User: The target is an isochorismatase family protein from Alphaproteobacteria.

Target sequence: MALLDPGASCLLFIDFDETSPGITPEAPVVGAAHQEVLSKAVELSIPAFVSFMASKEHERSSSPLDRLIPKEARLQRSVINPWKDDRLRQTISEQRRHCLILAGGWPEGSLAQAALGALGEAYDVYVLFDLCNGLLDLQNSPVAARLMQAGVVPLTARQLILEWTDAAGTT

Starting minibinder: GPYDLEELRADDAAEAFAVAIAVIFEFSEVDDPDSPEAREARAALRELLRVIERHRRRGEGRKAIESPQGRAIIRAAEELV

Backbone model:
């Protein structure tokens, strides 16, 4: 609700492997904005997690995002909805951070379901719309409308970094 | 070269991590691990590991270096070199 506090923030990247249903040739899986967010999180010691579904093709994916996340923070699941995975929910809860920042490669599927699930558990939920294919096109995205109506706060990666930087500079 | 690390501010560990993240991203897109591009990336990562170690010895950048994410970046770089 207020400006983001790095000390209360937790990042979760959902389904950014190239085999994810929401990934197309026109929408790169990961890029410069992901690098910038992750770099700032490392600087500020903000925990970051990845959630992904098991598949044989995922084992072949050498996503640079996965490589940059600690093995214990790589959370494999067998269900589409990340918030129906008990291990994921427990792991995120154990961070004791109430601001959950999400980005996902499958916005209408697993990303939206995680965001709505987390809202149901009293998290302050933020989604990086520029890291979720199609969500910046607010006029043509029922997913974006659904999320905002439910209480999800839209951000861009740049806005996130600016807010984190401001808060860190005042402490 | 494209990874002219001697000109980076050596007294800023966060900048070294940001460059390491970028190099690891670029390396993941290289098809041939023996290409000149792959060799340059590994050389850059070796220099970045030395910069990070220098900061560690000086007690600089502790939050980033000791964080799980910072340790993961260091391990990823060590595996690639």
């Amino acid at each position: 609700m207020a400006l983001l506090d790095p000390g209360a923030s937790c990042l979760l990247f959902i389904d950014f492997d190239e085999t994810s249903p929401g990934i197309t040739p026109e929408a790169p899986v990961v890029g410069a904005a992901h690098q910038e967010v992750l770099s700032k999180a490392v600087e500020l010691s903000i925990p970051a997690f990845v959630s992904f579904m098991a598949s044989k093709e995922h084992e072949r994916s050498s996503s640079p995002l996965d490589r940059l996340i600690p093995k214990e923070a790589r959370l494999q699941r067998s269900v589409i909805n990340p918030w129906k995975d008990d291990r994921l929910r427990q792991t995120i809860s154990e961070q004791r951070r109430h601001c959950l920042i999400l980005a996902g490669g499958w916005p209408e599927g697993s990303l939206a379901q995680a965001a709505l699930g987390a809202l149901g558990e009293a998290y302050d939920v933020y989604v990086l719309f520029d890291l979720c294919n199609g969500l910046l096109d607010l006029q043509n995205s029922p997913v974006a409308a659904r999320l905002m109506q439910a209480g999800v706060v839209p951000l861009t990666a740049r806005q996130l970094i600016l807010e984190w930087t401001d808060a860190a500079g005042t402490t | 070269g494209p990874y002219d690390l001697e000109e980076l501010r050596a007294d800023d560990a966060a900048e070294a991590f940001a460059v390491a993240i970028a190099v690891i991203f670029e390396f993941s897109e290289v098809d041939d691990p023996d290409s000149p591009e792959a060799r340059e990336a590994r050389a850059a990562l070796r220099e970045l590991l030395r910069v990070i170690e220098r900061h560690r010895r000086r007690g600089e950048g502790r939050k980033a270096i000791e964080s799980p994410q910072g340790r993961a970046i260091i391990r990823a770089a060590e595996e690639l070199v």

Reply: Every structure and effect on binding described here is computed, not measured.

User: What does the binder mutation D11L do?

Reply: Asp11, in a loop, has no consistent target contact. The mutation is predicted to be advantageous, and this mutant becomes the parent. Leu11 has no lasting partner either, so contacts don't explain the gain.

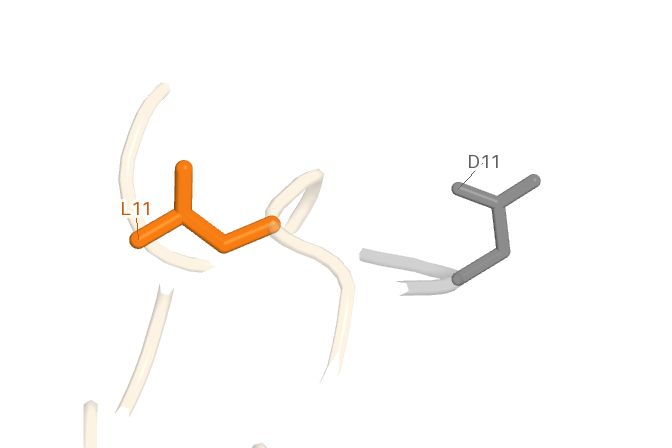
D11L, old binder superposed on the new pose: old side chain gray, new orange, and no target residues (otherwise blue) within range. Only one of the repeated predictions is pictured each time, with dashes for its possible hydrogen bonds; only those that persist from model to model count as bonds in the text.

User: And A64I+Q69L+A72S?

Reply: Ala64 in helix 4 and Gln69 in helix 5 touch target Val42. Gln69 also hydrogen-bonds to target Ile46's backbone, and Ala72 meets target Pro70. The mutant outperforms the parent in silico and replaces it. Ile64 adds target Glu43, Leu69 covers target Leu38, Ala41, Val42 and Ile69, and Ser72 hydrogen-bonds to the backbone of target Leu68 and Ile69. Nonpolar burial and new bonds probably outweigh the hydrogen bonds lost by binder Gln69 and Lys63, though no mutation earns individual credit.

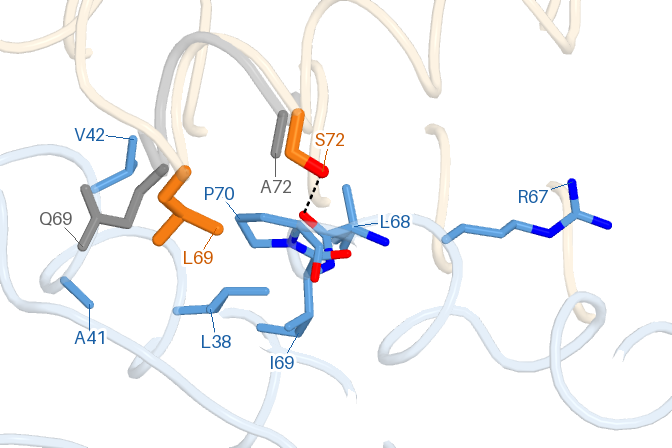
Q69L+A72S with target Leu38, Ala41, Val42, Leu68, Ile69 and Pro70.

User: What about I24L+G70M+I73V?

Reply: Ile24 in helix 2 rests on target Leu68. In helix 5, Gly70 grazes target Val42, and Ile73 touches both. The combination is predicted to be severely damaging and is dropped. No reliable bound arrangement emerges, so disrupted packing is only a guess.

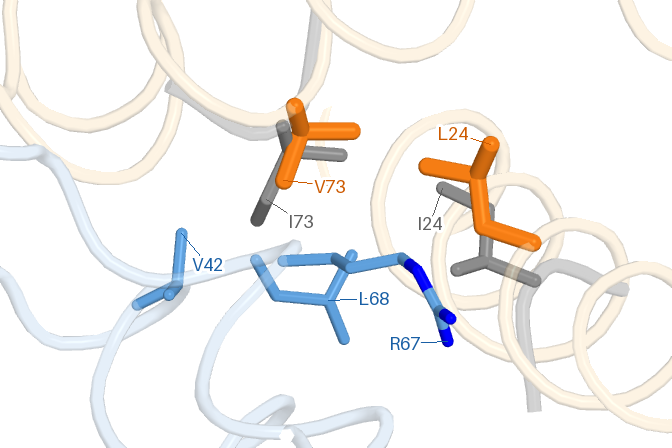
I24L+I73V with target Val42, Arg67 and Leu68.

User: How does A22R fare?

Reply: Ala22, in helix 2, lies against target Gln35. Arginine is predicted to be tolerated, without gain, so the parent stays. Arg22 keeps that contact, suggesting room for a longer side chain, while binder Leu69 loses target Ile69.

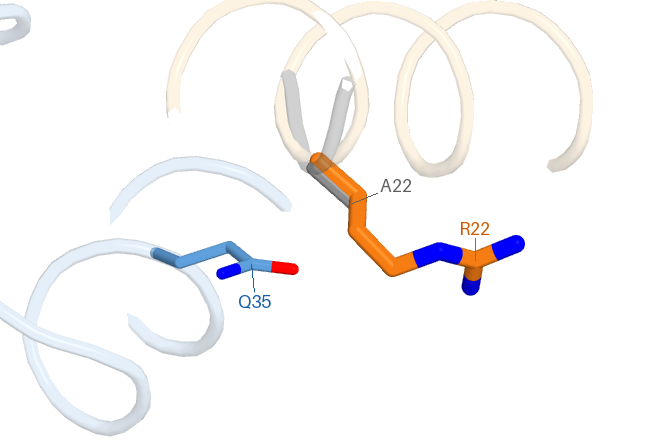
A22R beside target Gln35.

User: And K63R?

Reply: Lys63, in helix 4, touches target Ser45. The mutant matches the parent in silico and isn't kept. Arg63 hydrogen-bonds to target Ser45 and Glu43's backbone, perhaps merely replacing bonds to water.

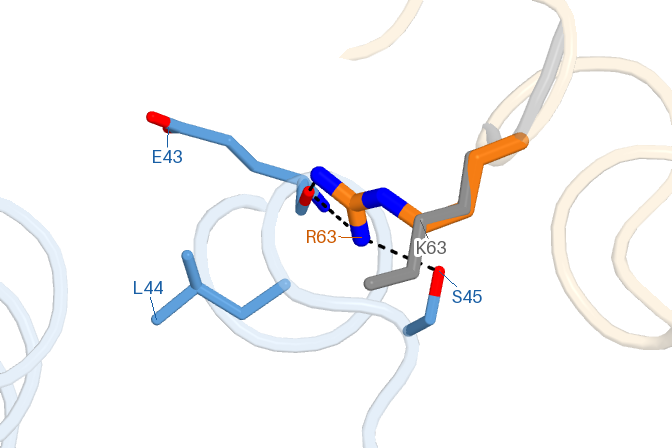
K63R with target Glu43, Leu44 and Ser45.

User: What happens with P2R+S28A+E78K?

Reply: Ser28, in helix 2, meets target Pro64; loop residue Pro2 and helix 5's Glu78 lack stable target contacts. The set is predicted to be tolerated, leaving the parent in place. Ala28 keeps the contact and the others remain unengaged, which probably explains the tie.

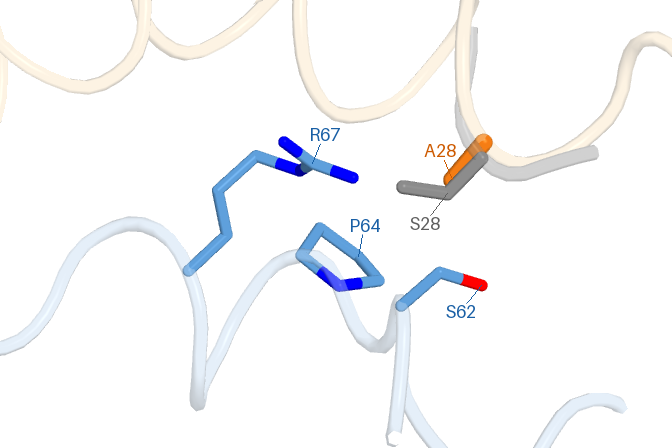
S28A with target Ser62, Pro64 and Arg67.

User: And A18Q+I73F+R75W?

Reply: Ala18, in helix 2, brushes target Ser39. Ile73 sits against target Val42 and Leu68, and helix 5's Arg75 is near the similarly positive target Lys71. The mutant underperforms badly in silico and is discarded. Its placement is uncertain; phenylalanine might crowd the interface, but the cause is unresolved.

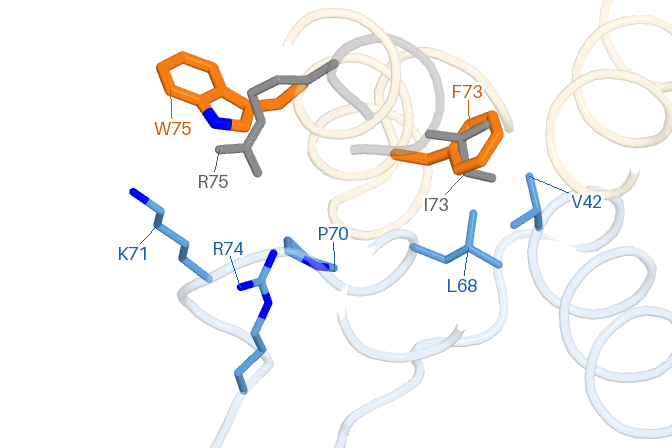
I73F+R75W with target Val42, Leu68, Pro70, Lys71 and Arg74.

User: What about S28A alone?

Reply: Ser28 leans on target Pro64. Alanine performs like the parent in silico and isn't adopted. It preserves the contact, so the hydroxyl seems dispensable.

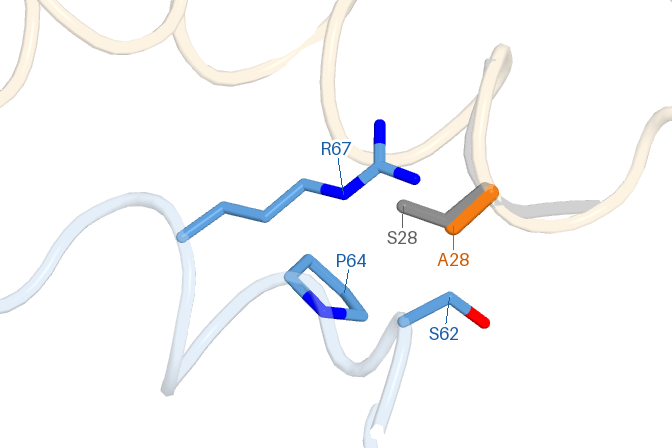
S28A near target Ser62, Pro64 and Arg67.

User: How about A22L+I24K+I64L?

Reply: Ala22 touches target Gln35, Ile24 target Leu68, and Ile64 target Val42 and Glu43. Together the mutations are predicted to be highly damaging, so the parent stands. No trustworthy complex emerges. Lysine's charge beside a nonpolar leucine is one plausible cause, but it isn't isolated.

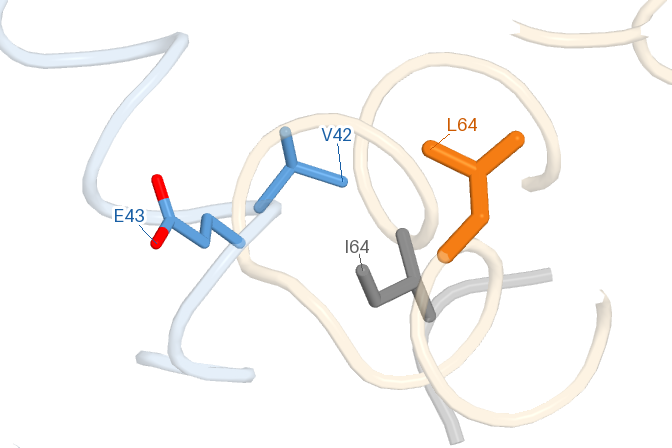
I64L, superposed on the parent's pose, with target Val42 and Glu43.

User: And F25I+L69M+S72T?

Reply: Phe25, in helix 2, nestles among target Val30, Gly31, His34, Gln35, Pro64 and Leu68. Leu69 covers the patch around target Ala41, and Ser72 bonds to the target backbone. This mutant underperforms in silico and is set aside. Ile25 loses target Gly31 and His34, Met69 trades target Ala41 and Ile69 for Pro70, and Thr72 packs without those hydrogen bonds. Any of these could contribute.

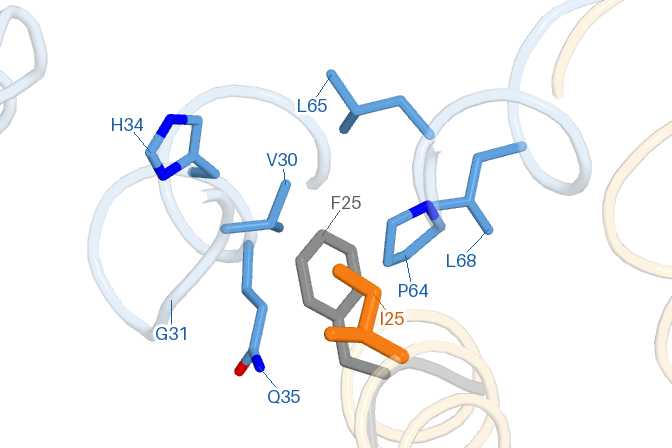
F25I with target Val30, Gly31, His34, Gln35, Pro64 and Leu68.

User: What does A18S+L69A+R75W do?

Reply: Ala18 skims target Ser39, Leu69 spans target Leu38, Ala41, Val42 and Ile69, and Arg75 neighbors target Lys71. The set is predicted to be very damaging and isn't retained. Ser18 hydrogen-bonds to target Ser39, but Ala69 reaches only target Val42 and Trp75 finds no steady partner. Binder Phe17 also loses target Val42. Removing leucine's nonpolar bulk is a likely contributor.

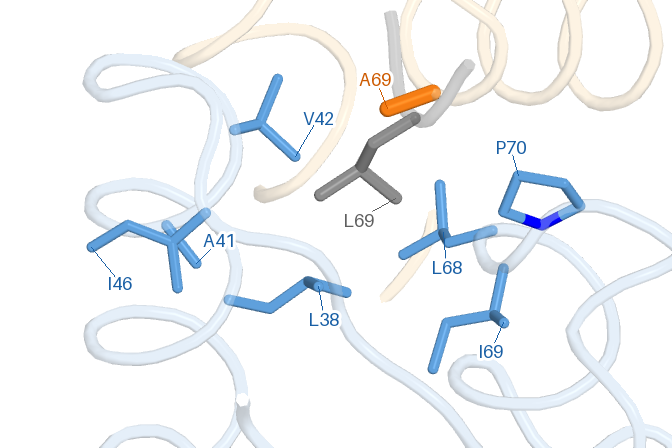
L69A with target Leu38, Ala41, Val42 and Ile69.

User: And A14P+A41Y+I73V?

Reply: Ala14, in helix 2, touches target Glu43. The binder's Ala41, in helix 3, has no regular target contact, and Ile73 meets target Val42 and Leu68. In silico, the mutant outperforms the parent and takes its place. Pro14 only grazes target Glu43, Tyr41 stays unengaged, and Val73 keeps both partners. Binder Ile21 shifts from target Gln35 and Leu38 to Val42, and binder Leu69 from target Ile69 to Ala48 and Pro70. The helices may settle more favorably, though the responsible mutation is unclear.

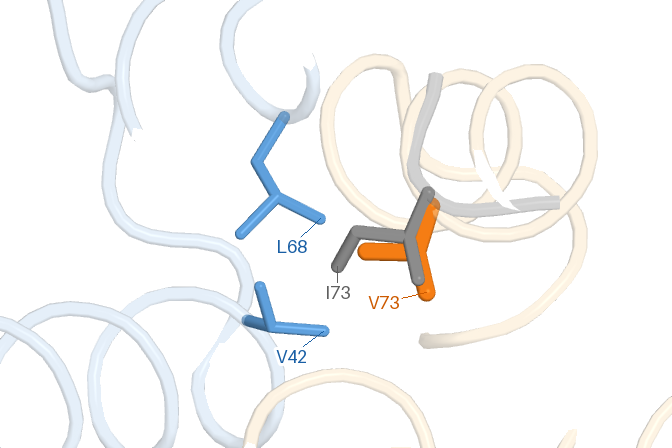
I73V with target Val42 and Leu68.

User: What about A18R+F25P+L69I?

Reply: Ala18 lightly touches target Ser39, Phe25 occupies the site around target His34, and Leu69 reaches from target Leu38 to Pro70. The combination is predicted to be strongly damaging and is rejected. There is no dependable pose to interpret, but proline at 25 could distort helix 2 while removing the aromatic ring.

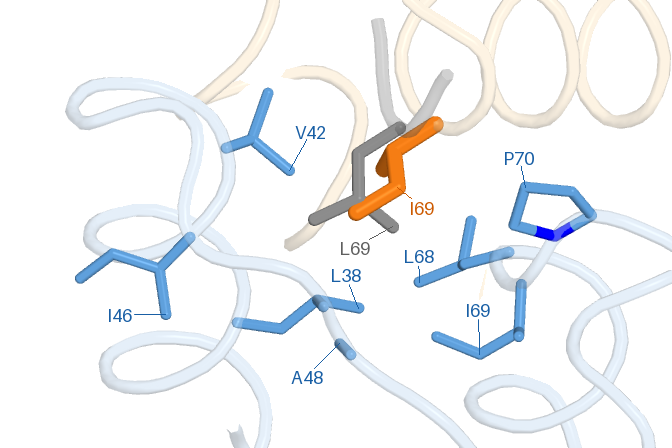
L69I with target Leu38, Val42, Ala48 and Pro70.

User: How does F25V do?

Reply: Phe25 contacts target Val30, His34, Gln35, Pro64 and Leu68. Valine underperforms in silico, so phenylalanine stays. Val25 retains only target Val30 and Gln35, and binder Ile21 and Leu69 revert to their earlier partners. Valine is probably too short to bridge this site.

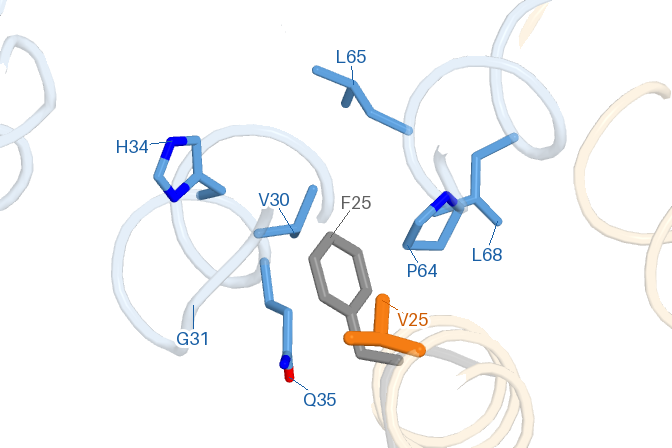
F25V with target Val30, His34, Gln35, Pro64 and Leu68.

User: And E6R+A22R+F25L?

Reply: Glu6, in helix 1, has no persistent target contact, Ala22 now just brushes target Gln35, and Phe25 bridges target His34 and Pro64. The mutant underperforms sharply in silico and is dropped. Arg6 stays unengaged, Arg22 meets target Gln35, Leu25 misses target His34, and binder Val73 loses target Leu68. Losing the ring may contribute, but contacts don't fully explain so large a decline.

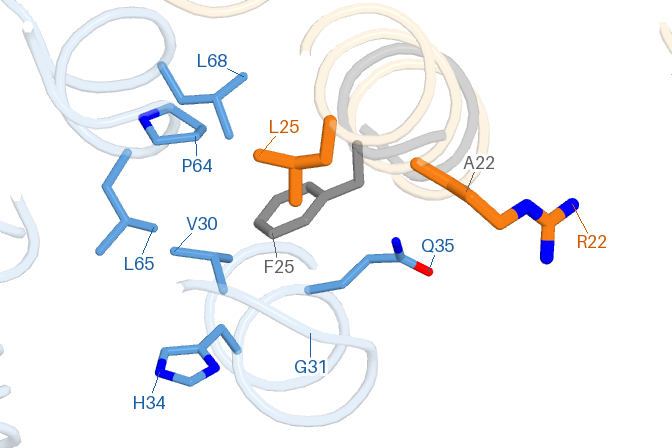
F25L+A22R with target Val30, His34, Gln35, Pro64 and Leu68.

User: Which design comes out best?

Reply: The one carrying D11L+A14P+A41Y+A64I+Q69L+A72S+I73V, which far outperforms the start in silico and has a confidently predicted interface.

Its sequence: GPYDLEELRALDAPEAFAVAIAVIFEFSEVDDPDSPEAREYRAALRELLRVIERHRRRGEGRKIIESPLGRSVIRAAEELV

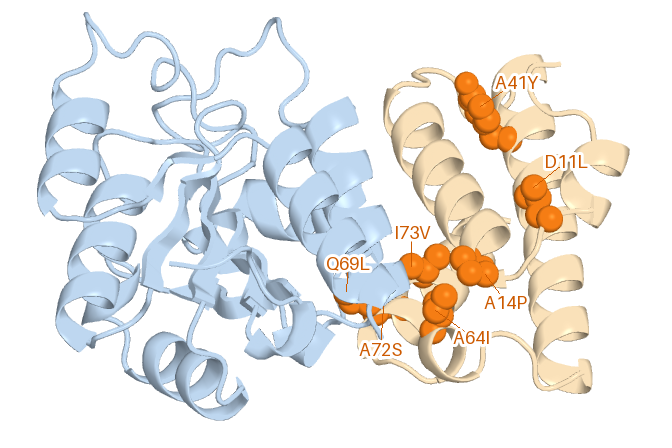
The final complex, target pale blue and binder pale orange, with side chains differing from the start as orange spheres.

User: What does this target want from a binder?

Reply: The predictions favor nonpolar coverage of target Val42 and Leu68, supplied by binder Phe17, Ile21, Ile24, Ile64 and Val73. They favor phenylalanine at binder position 25, reaching target His34; leucine at 69, spanning the patch around target Leu38 and Ala41; and serine at 72, bonding to the target backbone. Of these, only Phe25 is supported by a lone mutation.

Extra hydrogen bonds from binder position 63 bring no predicted gain. Avoid smaller side chains at 25 and, more tentatively because they come in combinations, alanine at 69, a charge at 24 and an aromatic ring at 73.